User: One side chain stands out on this target's surface: a tryptophan on a helix, large, flat and aromatic, with small alanine and glycine neighbours. The target is the GIY-YIG domain-containing protein from Desulfovibrionaceae, and the binder is a nanobody, a single antibody domain. Here are the two chains.

Target: MSITIAGYPAEGPYTSTDDLEDRSGVYTILTRKDATEKWTVLDVGESKGLKSRVETHDRAGCWSRHSRGILGCAPHYTPNKQQAGRKEIEQAIRAKYNPACGER

Starting nanobody: QVQLQESGGGLVQSGGSLRLSCAASRNISRPLVVGWYRQAPGNQRELVASILSSGSTEYVDSVKGRFTISRDIAENTVYLQMNSLNPEDTAVYYCKGLFLDSGDLVVYWGKGTQVTVSS

Co-folded model of the target and the binder:
């Protein structure tokens, strides 16, 4: 399954971290009440090891507080980008959605 | 359905102590975060304290120094030790957490336990 987030192709959103790969990328955290509702962007970040980052994330408290019932993760993998390139993508997503979690 | 189960609520005099417990109806491996929330009549539910899987904790200012959130990994149970209680602490207390349940990111919550602090 694929979606587009701020013009970037992403997978999911996945509700299981078993569907995430521990690769370089930008992850978007999303929430909705149920399958009939559109996803709302809660958070975005970048990591060299995306799955590991999501599974141990220090902002999980914010995700739990702002969850509408269902949480999902949409990875955009970046096999050839360094942190600066991933941060550019992260910032573009933050600028478009102004998510409730994470600092600007 | 997995349900978080709160216990330890009740009636206590001002200045007293209570210890709340939160456990899942079945053994779930590890939470990413578990939090205690409270709701007094006429108010919105507010975060009281939370504990991340790392052990890092957060408290609302009004309970700092009086309440302690902790986790017993072996019992898979989260506790809220509430000391120096005052009538403003009266509320229904809810346990809510974000878990990896067989890989799924799932929020579980309880039905709440009443805490009443008399003057």
């Amino acid at each position: 399954m694929s979606i587009t987030i701020a013009g970037y192709p992403a997978e999911g959103p996945y509700t299981s971290t078993d569907d995430l790969e521990d690769r370089s990328g930008v992850y978007t955290i999303l929430t909705r009440k149920d399958a009939t509702e559109k996803w709302t962007v809660l958070d975005v970040g970048e990591s060299k090891g995306l799955k590991s980052r999501v599974e141990t994330h220090d902002r999980a408290g914010c995700w739990s507080r702002h969850s509408r019932g269902i949480l999902g993760c949409a990875p955009h993998y970046t096999p050839n980008k360094q942190q600066a390139g991933r941060k550019e993508i992260e910032q573009a997503i933050r600028a478009k959605y102004n998510p409730a979690c994470g600092e600007r | 359905q997995v349900q978080l189960q709160e216990s330890g609520g009740g009636l206590v005099q001002s200045g007293g102590s209570l210890r709340l417990s939160c456990a899942a109806s079945r053994n779930i491996s590890r939470p990413l975060v578990v939090g205690w929330y409270r709701q007094a009549p006429g108010n919105q539910r507010e975060l009281v304290a939370s504990i991340l899987s790392s052990g890092s904790t957060e408290y609302v200012d009004s309970v700092k120094g009086r309440f302690t959130i902790s986790r017993d990994i072996a019992e898979n149970t989260v506790y809220l030790q509430m000391n120096s209680l005052n009538p403003e602490d009266t509320a229904v207390y809810y346990c809510k957490g974000l878990f990896l349940d067989s890989g799924d990111l799932v929020v579980y919550w309880g039905k709440g336990t009443q805490v009443t602090v008399s003057s």

How does the starting design meet that tryptophan, and where does our knowledge of binding come from?

Reply: The tryptophan is W63 of the target, and the binder's L98 packs against it, along with target residues A60 and L71. L98 lies in CDR3, the longest of the three variable loops; the rest of the domain is framework. Numbers simply count along each chain, so they differ from standard antibody numbering.

Around that centre, binder residues L32 and V33 in CDR1 lie on the target's A60, and V33 also reaches G61. L100 in CDR3 packs on T17 and E55. At the rim, E58 in CDR2 forms a salt bridge with the target's R65, while K96 in CDR3 hydrogen-bonds to the backbone of S64. The backbones of G103 and L105 pair with the target's T17 and T15.

The structures are computed models, and every effect on binding is likewise read from how a structure prediction model scores the interface, not from an experiment. Each mutant is compared with the incumbent, the best design so far, and replaces it only if it is predicted to do better.

User: Start in CDR1 with I28N, which swaps a greasy side chain for a polar one. What happens?

Reply: I28N is a better predicted binder than the starting design, so it becomes the incumbent. Neither I28 nor N28 keeps a lasting contact with the target, so the contacts don't explain the gain. Polar asparagine may simply suit a spot away from the target better than isoleucine does.

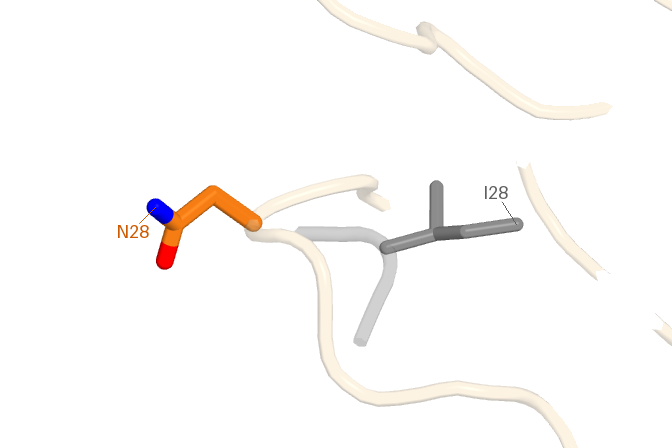
I28N in CDR1, with the old side chain in gray and the new one in orange; no target residue, which would be blue, is close enough to be drawn. The close-ups each come from a single predicted structure, whose polar contacts are dashed; the discussion ignores those that don't recur across predictions.

User: Now L100R in CDR3. Arginine is long and positively charged where leucine is compact and hydrophobic. Does the incumbent change?

Reply: No. L100R is a much poorer predicted binder, and the incumbent stays. L100 packs on the target's T17 and E55, whereas the model can't place R100 with any confidence. A positive charge near E55 might look attractive, but it apparently doesn't make up for the lost hydrophobic packing.

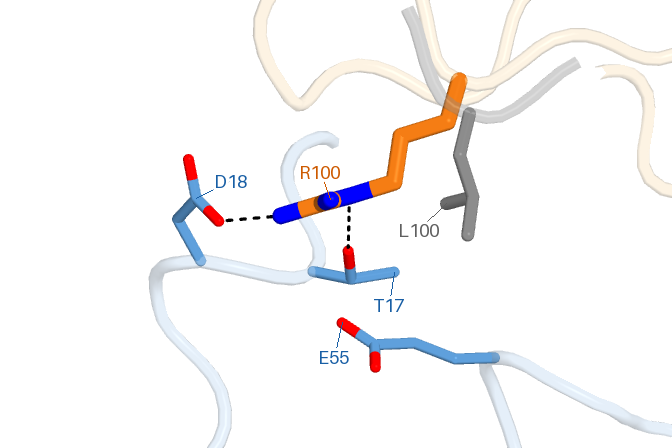
L100R beside the target's T17, D18 and E55.

User: K96W is also in CDR3, and trades a flexible, charged chain for a bulky aromatic one. How does that mutant fare?

Reply: Computed binding goes down, so K96 is kept. Its side chain hydrogen-bonds to the backbone of the target's S64. Tryptophan can't carry lysine's charge, and W96 has no reliable position in the model. The likely cost is the loss of that polar contact.

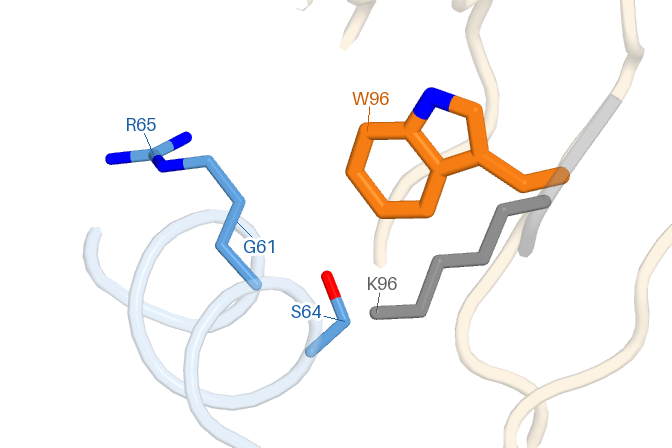
K96W beside the target's G61, S64 and R65.

User: In CDR1, what does L32W do? It stays hydrophobic but adds a lot of size.

Reply: L32W is predicted to be very harmful, and the incumbent carries on unchanged. L32 packs on the target's A60, a small residue, while the pose of W32 is left uncertain. The probable reason is bulk: the space that holds a leucine may not hold a tryptophan.

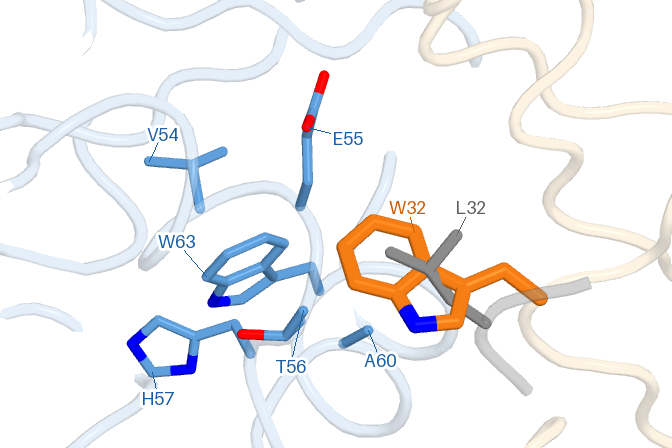
L32W near the target's E55, A60 and W63.

User: Next is L98V, at the residue that meets W63. Valine is hydrophobic too, only a little smaller. Does that matter?

Reply: Hardly at all: the substitution is predicted to be harmless, with computed binding about level. With no gain, L98 stays. The contacts do shift. L98 packs on the target's A60, W63 and L71, while V98 packs on S64 and L71. Nearby, the binder's L105 and V107 now pack on L71, though L105 gives up T17. Those new contacts may offset the lost ones, since the surface stays hydrophobic.

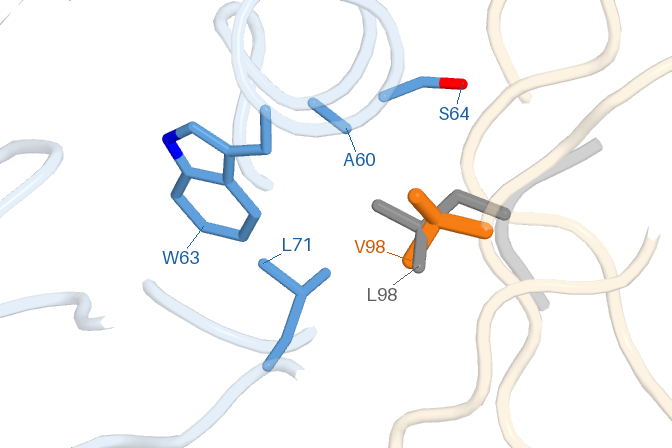
L98V beside the target's A60, W63, S64 and L71.

User: R30A, in CDR1, cuts a long charged side chain back to a methyl group. What is the prediction?

Reply: R30A is a poorer predicted binder, so R30 remains in the incumbent. The arginine side chain hydrogen-bonds to the backbone of the target's E55, and alanine has no polar group to do the same. A30 isn't confidently placed either. Losing a positively charged partner beside acidic E55 is a reasonable explanation.

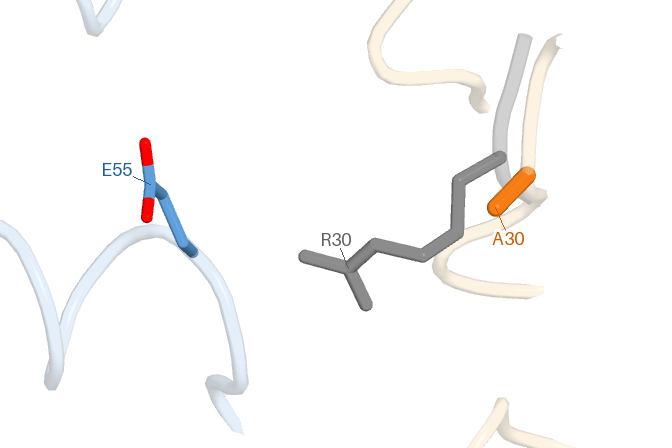
R30A beside the target's E55.

User: Back to position 100 with L100T. Threonine is smaller than leucine and carries a hydroxyl. Is it tolerated?

Reply: It is predicted to destabilize the complex badly, and the incumbent keeps L100. Where leucine packs on the target's T17 and E55, threonine finds no dependable pose. It offers less hydrophobic surface, which probably leaves this contact too weak.

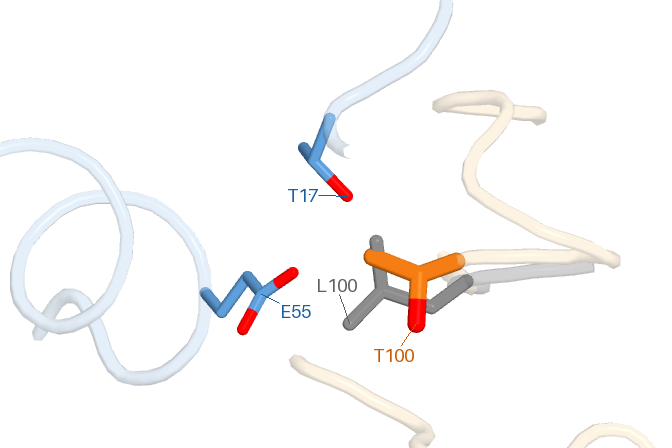
L100T beside the target's T17 and E55.

User: K96L removes the charge at position 96 but keeps a mid-sized side chain. How does it compare?

Reply: This mutant is a poorer predicted binder, and the incumbent holds. The hydrogen bond from K96 to the backbone of the target's S64 disappears, and L96 only grazes that residue. The binder's V107 picks up packing on S64, but that doesn't compensate. Leucine has no polar group to replace lysine's, which is the likeliest reason.

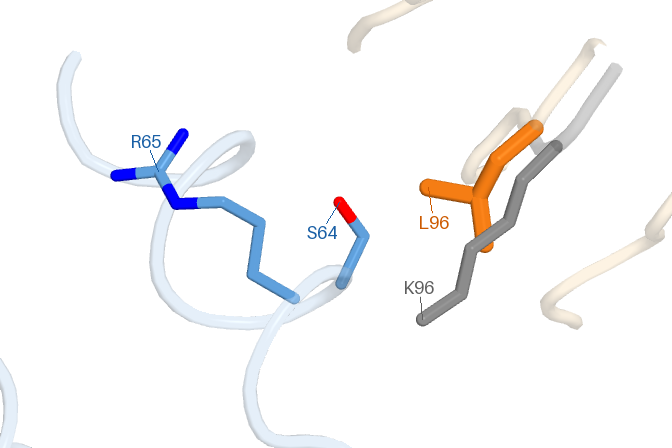
K96L beside the target's S64 and R65.

User: L100A keeps position 100 nonpolar but makes it small. What then?

Reply: Computed binding falls steeply, so L100 stays in place. The leucine's packing on the target's T17 and E55 is gone, and the model is unsure where A100 sits. Being nonpolar is evidently not enough here; the side chain probably also needs leucine's reach.

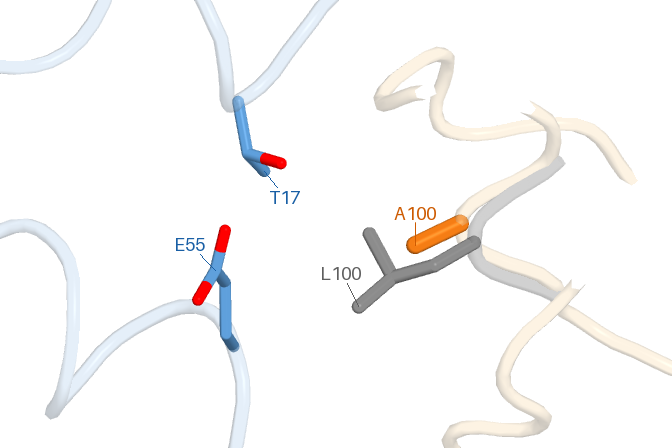
L100A beside the target's T17 and E55.

User: V107I, late in CDR3, adds a single carbon to a hydrophobic side chain. Does so small a substitution register?

Reply: Yes, it is predicted to be helpful, and the mutant with I107 becomes the incumbent, on top of N28. V107 lightly touches the target's S67 and L71; I107 touches the same two and S64 as well, still lightly. Elsewhere the binder's Y37 stops packing on R65. A slightly larger hydrophobic surface may account for the gain, though the change in contacts is modest.

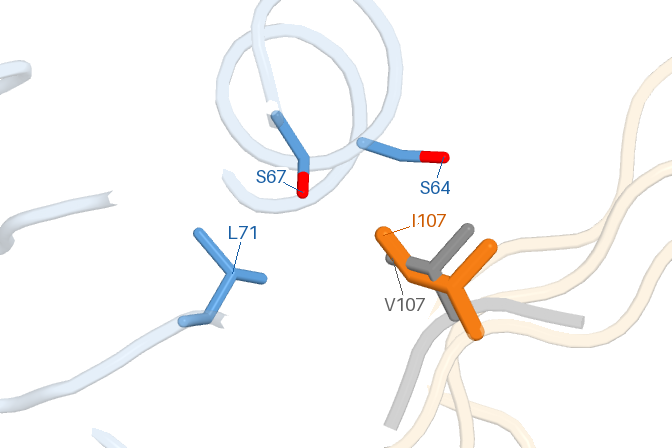
V107I beside the target's S64, S67 and L71.

User: With that incumbent, try L98Q. Glutamine is about as long as leucine, but polar. What does the model say?

Reply: L98Q is a far poorer predicted binder, and L98 is retained. In this incumbent L98 packs on the target's W63 and L71, both hydrophobic, while Q98 has no trustworthy pose. A polar amide is probably a bad match for that greasy surface.

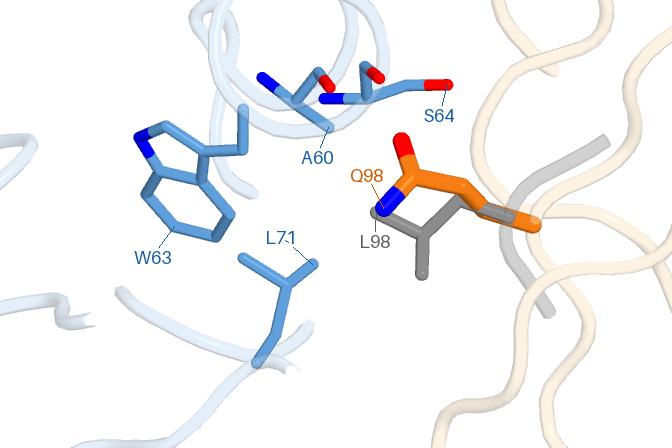
L98Q laid onto the earlier design's pose, beside the target's A60, W63, S64 and L71.

User: And L98Y? An aromatic ring could sit near W63, but it is larger than leucine and has a hydroxyl.

Reply: The substitution is predicted to be strongly harmful, so the incumbent doesn't change. The packing of L98 on the target's W63 and L71 isn't replaced by any pose the model trusts. Tyrosine's extra size, its hydroxyl or both may be the trouble; the contacts can't separate them.

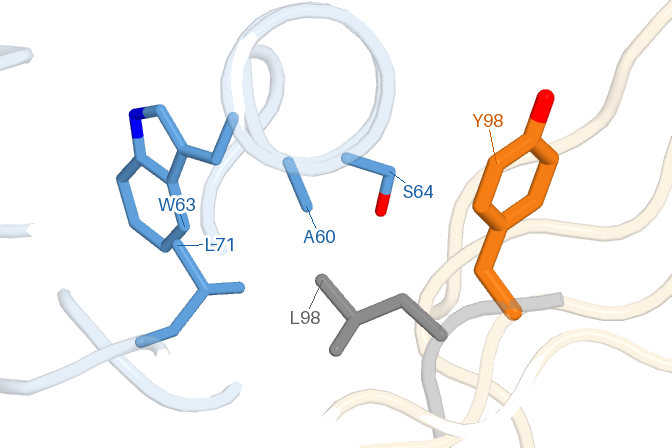
L98Y beside the target's A60, W63, S64 and L71.

User: V106A trims the residue just before I107. What is its effect?

Reply: V106A is predicted to stabilize the complex, and it joins N28 and I107 in the incumbent. Neither V106 nor A106 has a lasting contact with the target, so the contacts give no reason. Any benefit is presumably indirect, perhaps through the loop itself, but that is a guess.

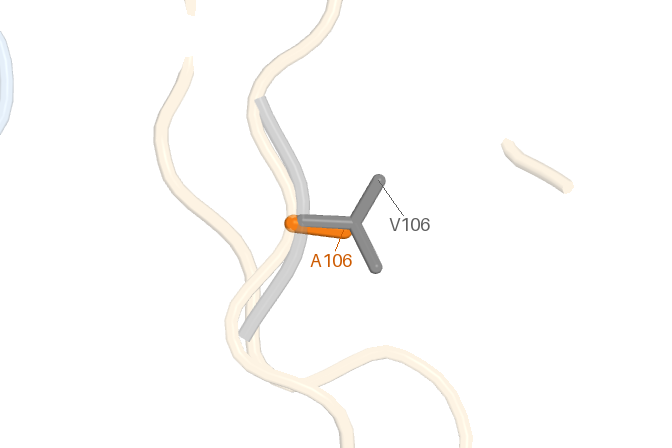
V106A in CDR3, with no target residue close enough to be drawn.

User: L32P returns to CDR1. Proline is nonpolar, but smaller than leucine and rigid. Can it stand in?

Reply: Not according to the prediction: computed binding drops sharply, and L32 stays. In the present incumbent L32 makes only light contact with the target's E55 and A60, yet P32 can't be placed with confidence. Proline's stiffness may disturb the loop, which would cost more than the contact alone.

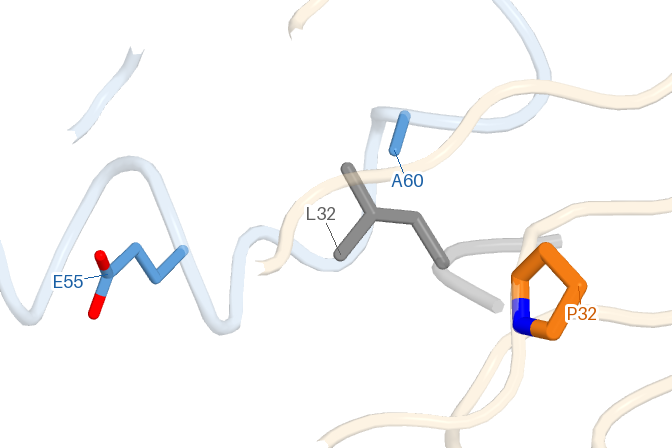
L32P beside the target's E55 and A60.

User: What about R30L, which puts a hydrophobic side chain where the arginine is?

Reply: R30L is a much poorer predicted binder, leaving the incumbent as it is. Here R30 touches the target's E55 only lightly, and L30 holds no lasting contact at all. Leucine lacks the positive charge that suits an acidic neighbour, though so light a contact doesn't fully explain so large a loss.

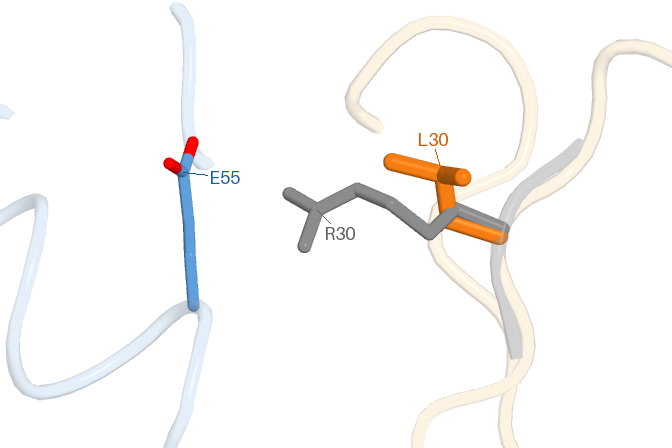
R30L beside the target's E55.

User: L32R brings a long, positively charged side chain to position 32. Does the acidic E55 nearby make it welcome?

Reply: It doesn't appear to. L32R is predicted to destabilize the complex severely, and the incumbent survives. L32's light contacts with the target's E55 and A60 give way to an arginine with no settled pose. Burying a charge next to small, nonpolar A60 is probably unfavourable.

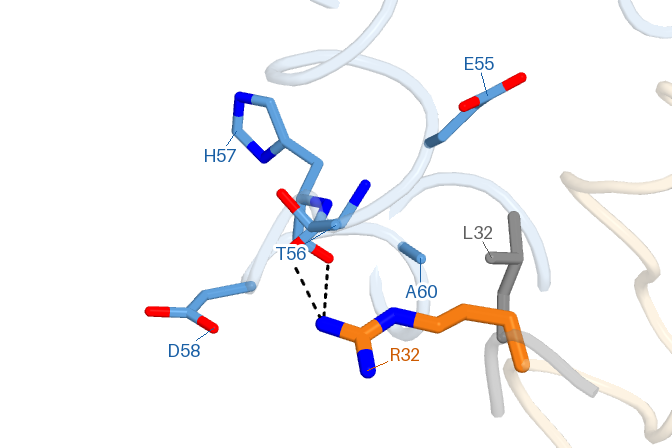
L32R near the target's E55, D58 and A60.

User: R30I tests a branched hydrophobic side chain at position 30. Where does that one land?

Reply: Computed binding goes down, so R30 is kept. The arginine's light touch on the target's E55 is lost, and I30 forms no steady contact in its place. As a hydrophobic residue, isoleucine can't offer the positive charge. Why it is predicted to be less damaging than leucine, the contacts don't show.

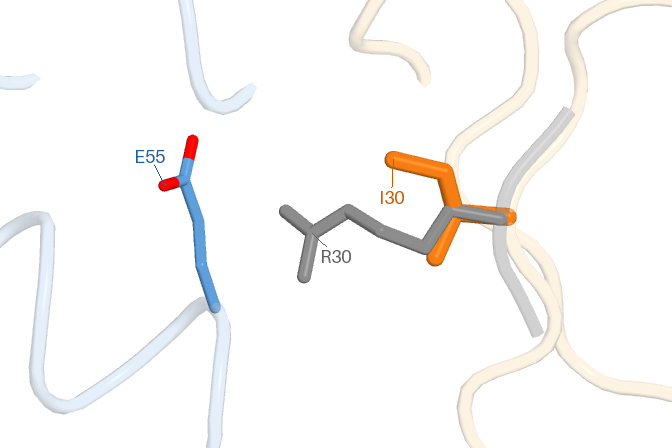
R30I beside the target's E55.

User: Finally for CDR1, V33Q. Glutamine is longer than valine and can form hydrogen bonds. Is that an advantage?

Reply: The prediction says the opposite: V33Q is a far poorer predicted binder, and the incumbent stands. On paper the contacts look richer. Q33 still packs on the target's A60 and G61 and adds a hydrogen bond to S64, while the binder's L98 gains packing on A60. A likely cost is placing a polar side chain against a mostly nonpolar patch, which one hydrogen bond may not repay.

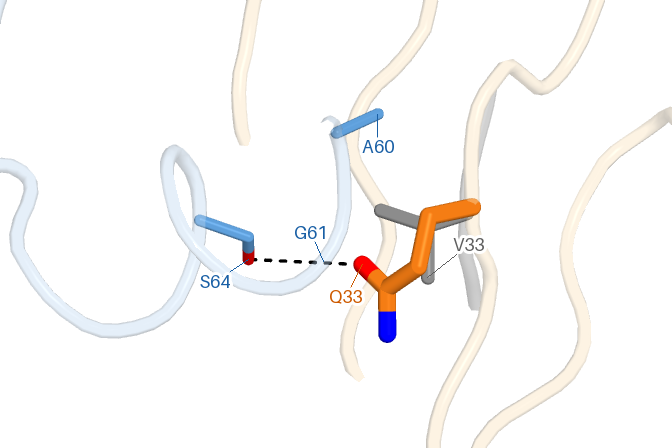
V33Q beside the target's A60, G61 and S64.

User: No other mutant follows. Which design is left standing?

Reply: The incumbent carrying I28N, V107I and V106A is the best of the series, and a far better predicted binder than the starting design. The model's confidence in its interface is only moderate, and whether it binds in reality is unknown.

Final nanobody: QVQLQESGGGLVQSGGSLRLSCAASRNNSRPLVVGWYRQAPGNQRELVASILSSGSTEYVDSVKGRFTISRDIAENTVYLQMNSLNPEDTAVYYCKGLFLDSGDLAIYWGKGTQVTVSS

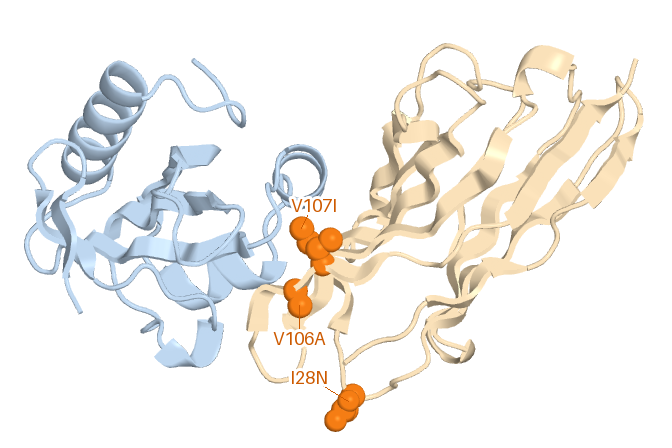
The whole final complex, with the target in pale blue, the binder in pale orange, and the side chains that differ from the start as orange spheres.

User: So what does this target want from a binder?

Reply: Above all, the predictions favor a hydrophobic centre of the right size. At position 98, facing the target's W63 and L71, they favor an aliphatic side chain: leucine and valine come out about level, while glutamine and tyrosine are far worse. At position 100, against T17 and E55, they favor leucine itself over arginine, threonine or alanine, so both greasiness and reach seem to count. Position 32, near A60, also favors leucine; tryptophan, proline and arginine all fail badly there, each probably for its own reason. Position 33, on A60 and G61, favors valine over glutamine, the only alternative tried.

Around that centre, the predictions favor positive, polar side chains in two places. Lysine at 96 reaches the backbone of S64, and both tryptophan and leucine are poorer. Arginine at 30 sits by E55, and alanine, leucine and isoleucine all do worse. The salt bridge from the binder's E58 to R65 and the backbone pairing of G103 and L105 with T17 and T15 persist in the final model. They look worth keeping, but no substitution tests them.

At position 107, isoleucine is favored over valine, and in the final model it packs on L71. N28 and A106 are favored too, without any contact to say why, so they are better treated as observations about this nanobody than as rules for the target.

What to avoid, then, is a polar or charged side chain in the nonpolar centre, an oversized one at 32 or 98, a shortened one at 100, and the loss of the positive charge at 30 or 96. V33Q adds a caution: an extra hydrogen bond in a model doesn't guarantee better predicted binding.